The surface this binder covers is a largely hydrophobic stretch of an OB-fold nucleic acid binding protein (tRNA/helicase-type) from Methanococcus voltae. It takes in one side of the target's C-terminal helix, the neighboring strands and the N-terminal tail.

The target sequence: MYKLQKICELSDIDSTVALIGNVKLVDYKGKKLKLYDETGEIVVSKVDGHYEKDDTLMILGILKLTPRGNVIYSNKVAKISDEIGKNAQIIEKYVSNICKY

The starting design, a helical minibinder of 93 residues: MTVEEFEEYFDQAQETLEFLQSQPYGKRSPRVKRRLRRLERRIDRGRRLFKRYARENGGRDLPKKENREIIRILKSIWFELQDLFLVIVSNLN

Predicted complex (target, then binder):
Amino acid sequence: MYKLQKICELSDIDSTVALIGNVKLVDYKGKKLKLYDETGEIVVSKVDGHYEKDDTLMILGILKLTPRGNVIYSNKVAKISDEIGKNAQIIEKYVSNICKY
Amino acid sequence: MTVEEFEEYFDQAQETLEFLQSQPYGKRSPRVKRRLRRLERRIDRGRRLFKRYARENGGRDLPKKENREIIRILKSIWFELQDLFLVIVSNLN
């Protein structure tokens, strides 16, 4: 089961992760992009498709440790609307809060 | 959790469900539609049970057993909302 996480919360190497963020940089040659949220930045690799700076994306993938740090190997990338992004924040908030009980 | 917090969690769950129901894949996929309808019924049943307990307790915080039961119901609801969200968003056209 996937859990929506903030970039700063990503810690379990080889785990399946879900996150939402905005594109900071795109490296088409390397099939990579740098994604950011309010907590940090992360490189996403194995990206197929065309994305632009400031696109809001949902990423499903696997957290990997490389010599340069943590990277996400993407399984699925979806460009999402601001409305979808707002609902993701609501879900993350309520799921995180209810898990404390 | 307080009665006010429980009300908030149920209210927000209903709003989030309605958002998911409005999405193209939520309307298009028979399996996802069925899960959304089932979740709507679960939210409704959970809220009715919570309201009954709240009335029986005079509007004060629920006793420990009932509190835990409503929390378990809300956990089930919110985990399903998250899973349906990821399914629906993963299938945007």
């Amino acid at each position: 089961m996937y859990k929506l996480q903030k970039i700063c919360e990503l810690s379990d190497i080889d785990s399946t992760v879900a996150l939402i963020g905005n594109v900071k940089l795109v490296d088409y040659k390397g099939k990579k992009l740098k994604l950011y949220d309010e907590t940090g930045e992360i490189v996403v690799s194995k990206v197929d498709g065309h994305y632009e700076k400031d696109d809001t994306l949902m990423i499903l993938g696997i957290l990997k440790l490389t010599p340069r740090g943590n990277v996400i190997y993407s399984n699925k990338v979806a460009k999402i609307s601001d409305e979808i992004g707002k609902n993701a924040q609501i879900i993350e908030k309520y799921v995180s809060n209810i898990c404390k009980y | 959790m307080t009665v006010e917090e429980f009300e908030e969690y149920f209210d927000q769950a209903q709003e989030t469900l309605e958002f998911l129901q409005s999405q193209p894949y939520g309307k298009r996929s028979p399996r996802v539609k069925r899960r959304l309808r089932r979740l709507e019924r679960r939210i409704d049943r959970g809220r009715r049970l919570f309201k009954r307990y709240a009335r029986e307790n005079g509007g004060r915080d629920l006793p420990k057993k009932e509190n835990r039961e409503i929390i378990r119901i809300l956990k089930s609801i919110w985990f399903e909302l998250q899973d349906l969200f990821l399914v629906i968003v993963s299938n945007l056209n």

Every structure and binding outcome here is a computer prediction, with nothing measured in a lab. Each variant is built on the best design so far, called the working design. Edited residues always belong to the binder.

Do methionine in place of Glu5 and glutamate in place of Gln82 do anything to predicted binding? Glu5 grazes the target's Tyr101, while Gln82 rests on target Lys3, Ile91 and Val95 and hydrogen bonds to the backbone of Leu4. Not really: the pair is neutral and is dropped. Met5 settles against Tyr101, and glutamate, nearly glutamine's shape, preserves its contacts.

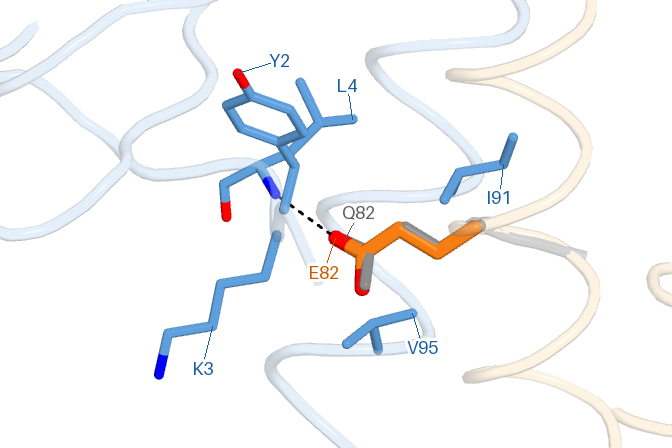
Glutamate (orange) in place of Gln82 (gray), with target Lys3, Leu4, Ile91 and Val95 in blue. Here and below, any dashes link polar atoms that lie close in one sampled model; the text counts only contacts that most of the models share.

Is a variant with glycine in place of Phe79 and phenylalanine in place of both Leu86 and Leu92 a downgrade? Phe79 covers target Val95 and Cys99, Leu86 sits among target Tyr2, Leu4, Ala18 and Met58, and Leu92 brushes target Ile80 and Ile84. Yes, a predicted downgrade. Phe86 keeps its neighbors, but positions 79 and 92 lose contact and binder Gln82 loses its hydrogen bond. Glycine may both uncover hydrophobic surface and loosen the helix.

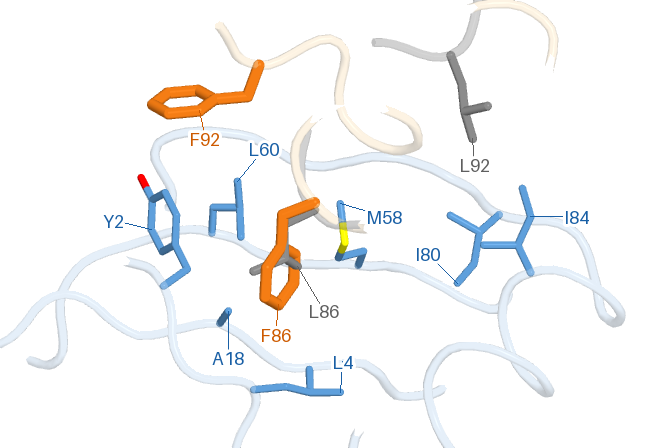
Phenylalanine in place of Leu86 and Leu92, with target Tyr2, Leu4, Met58, Ile80 and Ile84.

What happens with aspartate in place of Glu8, serine in place of Tyr9 and glutamate in place of Gln82? Glu8 hydrogen bonds to target Tyr94, Tyr9 leans on target Tyr94 and Ile98, and Gln82 bonds to target Leu4. Predicted binding holds steady. Both hydrogen bonds survive, perhaps explaining why Ser9 can give up Ile98.

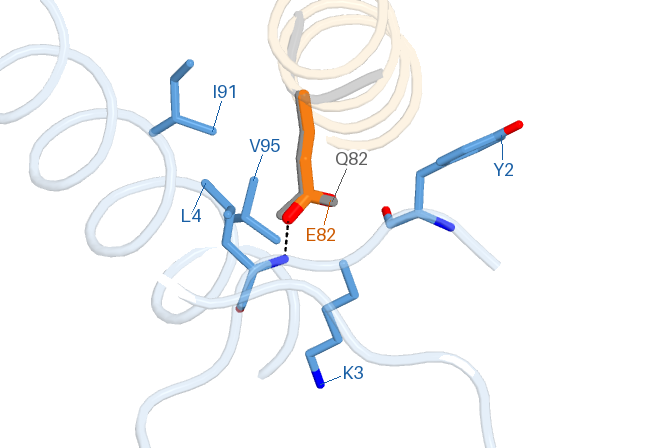
Glutamate in place of Gln82, near target Leu4, Ile91 and Val95.

Is the binder expected to be stronger with tryptophan in place of Tyr9 and Ser90, and asparagine in place of Phe19? Tyr9 meets target Tyr94 and Ile98, Phe19 covers target Glu83, Ile84 and Asn87, and Ser90's backbone bonds to target Lys76. No, it is predicted to be weaker. Both tryptophans reach more surface, but Asn19 keeps only Asn87, now with a hydrogen bond. Losing that ring and the Lys76 bond may outweigh the gains.

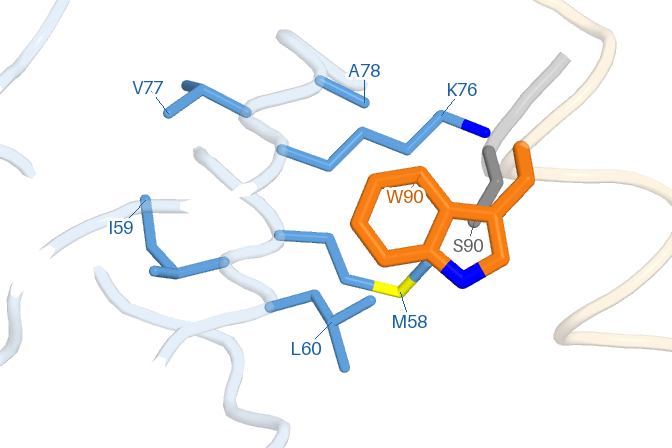
Tryptophan in place of Ser90, near target Met58, Leu60, Lys76 and Ala78.

Would glutamate in place of Gln82 and serine in place of Asp83 compromise the modelled hold? Gln82 bonds to target Leu4, and Asp83 only skims target Met1. Unlikely; the predicted hold stays the same. Glu82 retains the backbone bond, and Ser83, without a lasting partner, has little to lose.

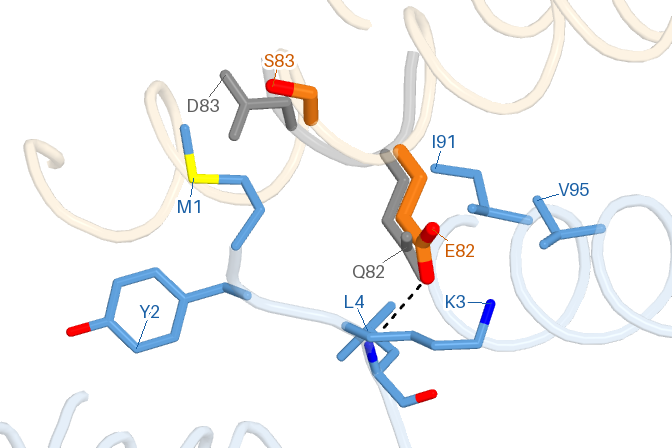
Glutamate in place of Gln82 and serine in place of Asp83, beside target Met1 through Leu4.

Do isoleucine in place of Thr16 and asparagine in place of Gln82, both of which touch target Ile91, make a better or a worse binder? Neither; the prediction is comparable. Ile16 adds target Asn87 and Ile90, while Asn82 bonds to the backbones of target Tyr2 and Leu4 but leaves Lys3 and Val95. Gains and losses plausibly cancel.

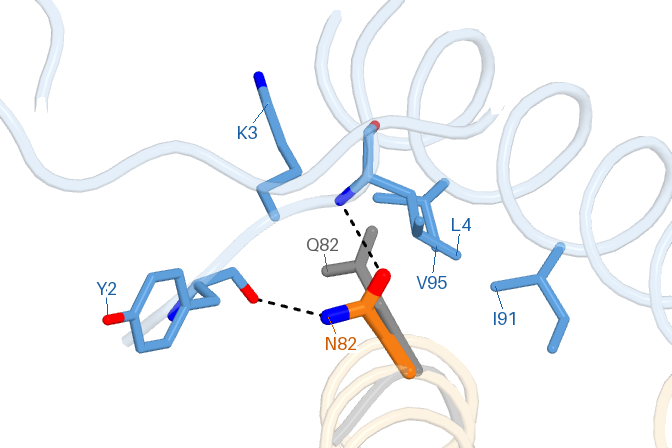
Asparagine in place of Gln82, near target Tyr2, Leu4 and Ile91.

Does predicted binding move at all with leucine in place of Glu5 and Phe19, and methionine in place of Ile71? Glu5 and Ile71 lie by target Tyr101, and Phe19 spans target Glu83, Ile84 and Asn87. Yes, it weakens. Leu5 remains peripheral and Met71 adds target Ile98, but Leu19 falls short of Glu83, suggesting that this spot prefers a broad ring.

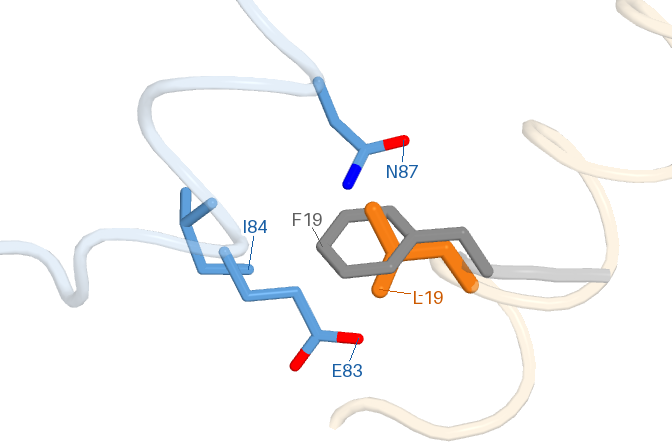
Leucine in place of Phe19, with target Glu83, Ile84 and Asn87.

Should arginine in place of Lys65, serine in place of Asp83 and isoleucine in place of Leu86 count as a downgrade? Lys65 has no lasting target contact, Asp83 grazes target Met1, and Leu86 meets target Tyr2, Leu4, Ala18 and Met58. No, this is a predicted upgrade, and all three edits enter the working design. Ile86 adds target Lys3 and Leu60, while binder Phe85, Ser90 and Asn91 pick up target Met58, Leu60 and Lys76, respectively. Arg65 and Ser83 make little or no contact, so isoleucine's branching may be seating the helix better, though no variant isolates it.

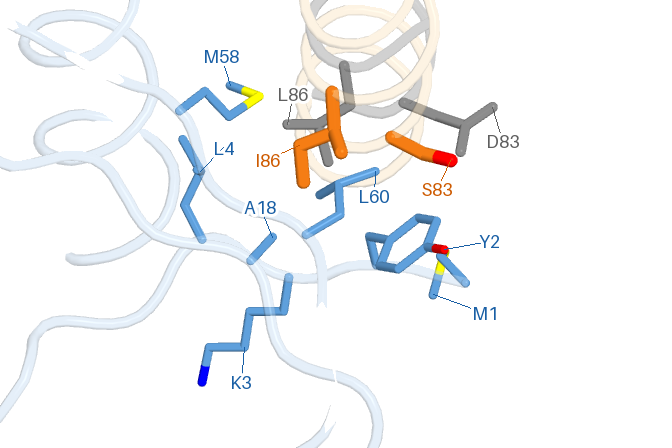
Isoleucine in place of Leu86 and serine in place of Asp83, with target Met1 through Leu4, Met58 and Leu60.

What comes of methionine in place of Gln23, isoleucine in place of Val89 and glutamine in place of Asn91? Gln23 brushes target Ile84, Val89 touches target Met58 and Ile84, and Asn91 bonds to target Lys76. Nothing notable changes in predicted binding. Ile89 keeps the same partners, and Met23's closer fit to Ile84 may be offset by losses that include the Lys76 bond.

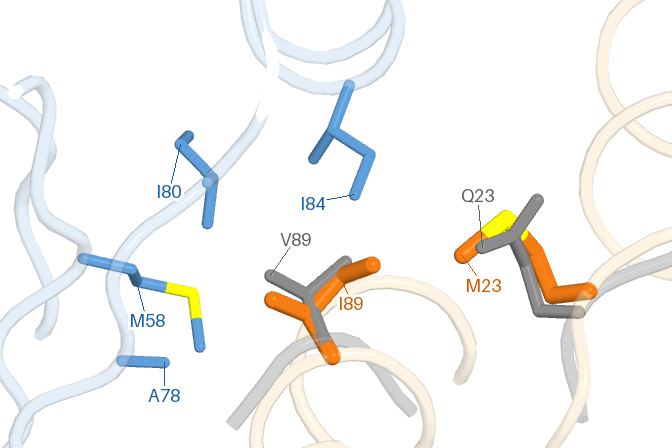
Isoleucine in place of Val89 and methionine in place of Gln23, near target Met58 and Ile84.

Is a stronger binder predicted with tyrosine in place of Trp78, glycine in place of Asn91 and tryptophan in place of Asn93? Trp78 covers target Ile91, Tyr94 and Val95, and the asparagines meet target Lys76 and Ala78. No, it should bind about as well in the model. Tyr78 retains only Tyr94 and the other two largely disengage, but binder Leu92 finds target Tyr2, Leu60 and Lys76, possibly compensating.

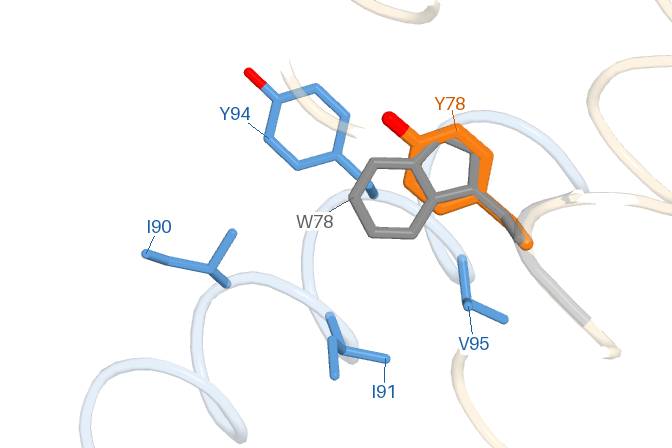
Tyrosine in place of Trp78, with target Ile91, Tyr94 and Val95.

Would lysine in place of Ile71 and valine in place of Leu81 loosen the modelled grip? Ile71 rests on target Ile98 and Tyr101, and Leu81 skims target Ile91. Unlikely; the grip is predicted to stay the same. Lys71 keeps only Tyr101 while Val81 settles onto Ile91, apparently an even trade.

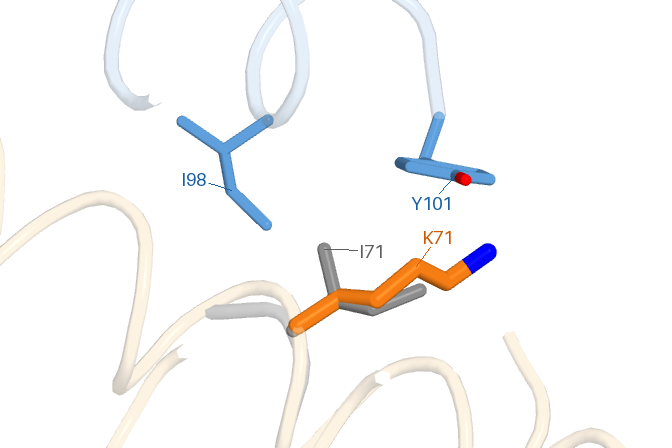
Lysine in place of Ile71, beside target Ile98 and Tyr101.

Is the binder better or worse with tryptophan in place of Phe19 and glutamate in place of Gln82? Phe19 covers target Glu83, Ile84 and Asn87, and Gln82 bridges the target's tail and helix. It is predicted to be better, and both edits join the working design. Trp19 keeps those partners and hydrogen bonds to Glu83, which phenylalanine's ring cannot do. Glu82 holds the bond to target Leu4, and binder Ser83 gains one to the backbone of target Tyr2. Earlier Glu82 variants come out neutral, which points toward tryptophan, but the edits could be cooperating.

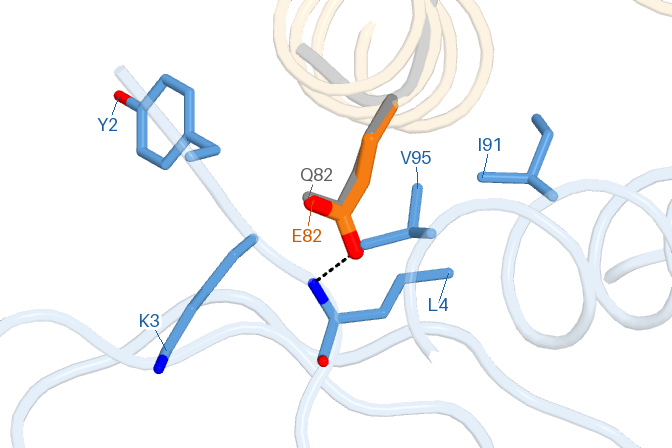
Glutamate in place of Gln82, with target Tyr2, Lys3, Leu4, Ile91 and Val95.

Do glutamine in place of Leu74 and serine in place of Phe85 affect predicted binding? Leu74 touches target Ile98, and Phe85 nestles among target Leu4, Met58, Ile84, Asn87, Ala88 and Ile91. Yes, they weaken it greatly in the model. Gln74 still reaches Ile98, but Ser85 only grazes Leu4 and Ile91, probably leaving a hydrophobic pocket empty.

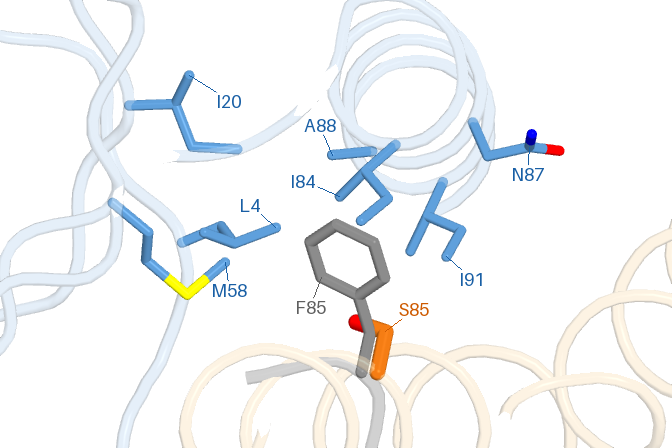
Serine in place of Phe85, among target Leu4, Met58, Ile84, Ala88 and Ile91.

Are leucine in place of Glu82 and asparagine in place of Ser83 a step down? The old residues bond to the backbones of target Leu4 and Tyr2, respectively. Yes, a predicted step down. Asn83 preserves its bond, but leucine's side chain cannot make one, a likely cost despite its contact with Leu4 and target Ile91.

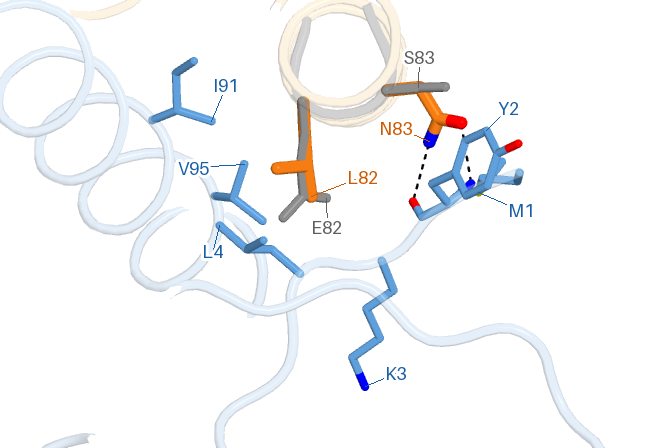
Leucine in place of Glu82 and asparagine in place of Ser83, near target Tyr2, Leu4 and Ile91.

What is the effect of tyrosine in place of Glu80, arginine in place of Glu82 and phenylalanine in place of Ile86? Glu80 brushes target Met1, while Glu82 and Ile86 both engage target Lys3 and Leu4. Predicted binding weakens sharply. Tyr80 finds no partner, Arg82 and Phe86 both lose Lys3 and Leu4, and the backbone bonds from positions 82 and 83 disappear. Extra bulk, plus positive charge near Lys3, may push the target's tail away.

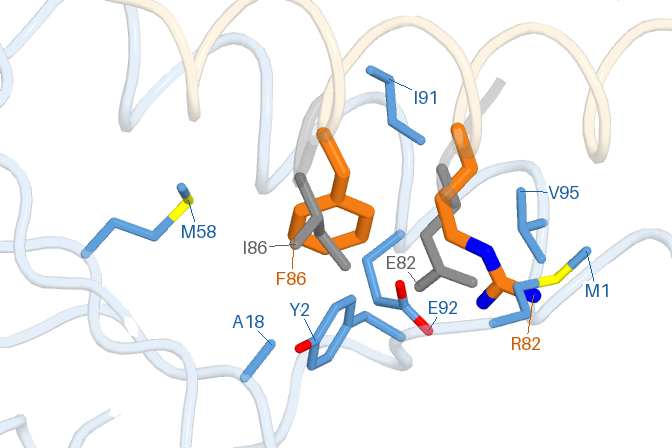
Phenylalanine in place of Ile86 and arginine in place of Glu82, with target Tyr2, Met58, Ile91 and Val95.

Is the modelled binder stronger with valine in place of Glu8 and methionine in place of Phe85? Glu8 bonds to target Tyr94, and Phe85 fills the pocket beside the target's helix. No, it is predicted to be weaker. Val8 loses the hydrogen bond, and Met85 misses target Met58, Ile84 and Asn87. Either loss could be responsible.

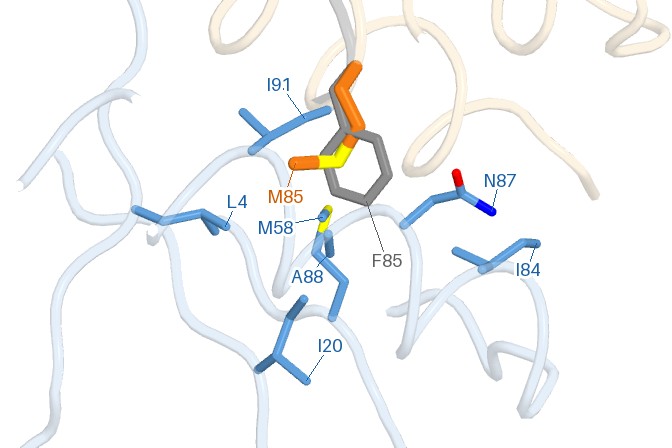
Methionine in place of Phe85, among target Leu4, Met58, Ala88 and Ile91.

Would leucine in place of Glu8, isoleucine in place of Leu81 and glycine in place of Ser90 compromise the computed hold? Glu8 bonds to target Tyr94, Leu81 grazes target Ile91, and Ser90 rests on target Leu60. Yes, the predicted hold suffers. Ile81 fits closer to Ile91, but Leu8 cannot bond to Tyr94, Gly90 makes only faint contact, and binder Ser83 loses its backbone partner. Missing hydrogen bonds and a floppier helix may both contribute.

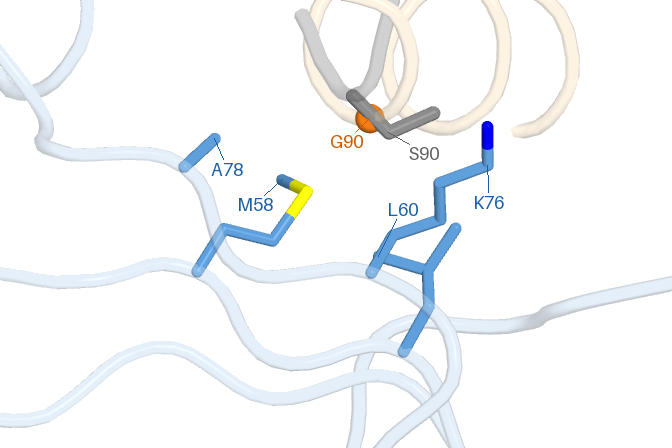
Glycine in place of Ser90, near target Met58, Leu60 and Lys76.

Do phenylalanine in place of Met1, arginine in place of Glu8 and leucine in place of Phe85 make a better or a worse binder? Binder Met1 touches target Tyr101, Glu8 bonds to target Tyr94, and Phe85 occupies its pocket. The prediction is a worse binder. Phe1 adds target Ile98, but Arg8 scarcely reaches Tyr94 and Leu85 keeps only target Ala88 and Ile91. Leucine seems too small for this pocket.

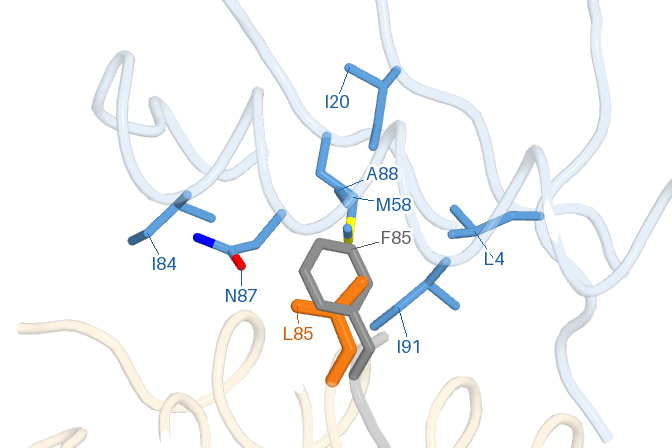
Leucine in place of Phe85, among target Leu4, Met58, Ala88 and Ile91.

The best design overall carries Trp19, Arg65, Glu82, Ser83 and Ile86. It is predicted to bind far better than the start, with a confidently modelled interface.

Its sequence: MTVEEFEEYFDQAQETLEWLQSQPYGKRSPRVKRRLRRLERRIDRGRRLFKRYARENGGRDLPKRENREIIRILKSIWFELESLFIVIVSNLN

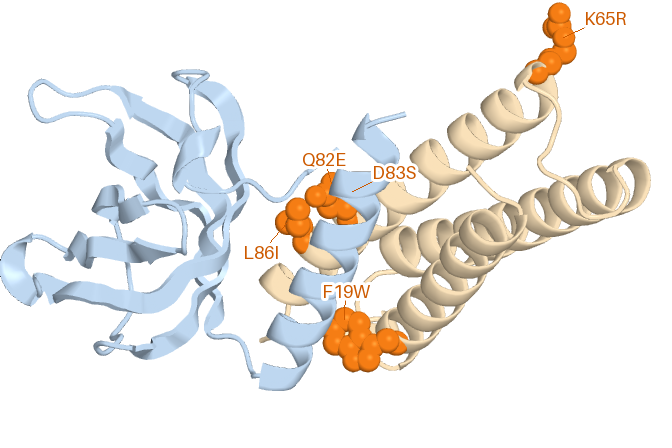
The final complex, with the target pale blue, the binder pale orange and the changed side chains as orange spheres.

The predictions favor a binder whose third helix supplies a hydrophobic center edged with hydrogen bonds. That means phenylalanine at 85 to fill the pocket between target Leu4, Met58 and Ile91, and isoleucine at 86 against the tail and strands. Position 82 suits a hydrogen bond acceptor for the Leu4 backbone (glutamate, glutamine or asparagine), with serine at 83 reaching target Tyr2. On the binder's first helix, they favor tryptophan at 19 beside target Glu83 and an acidic residue at 8 for target Tyr94. Aromatic rings at binder positions 78 and 79 cover the target's helix, while 16, 71 and 89 appear more forgiving.

Because edits come in groups, these preferences are inferences. The predictions argue against shrinking position 85, removing the ring at 19, putting leucine or arginine at 82 or phenylalanine at 86, giving up the hydrogen bond at 8, and placing glycine at 79 or 90.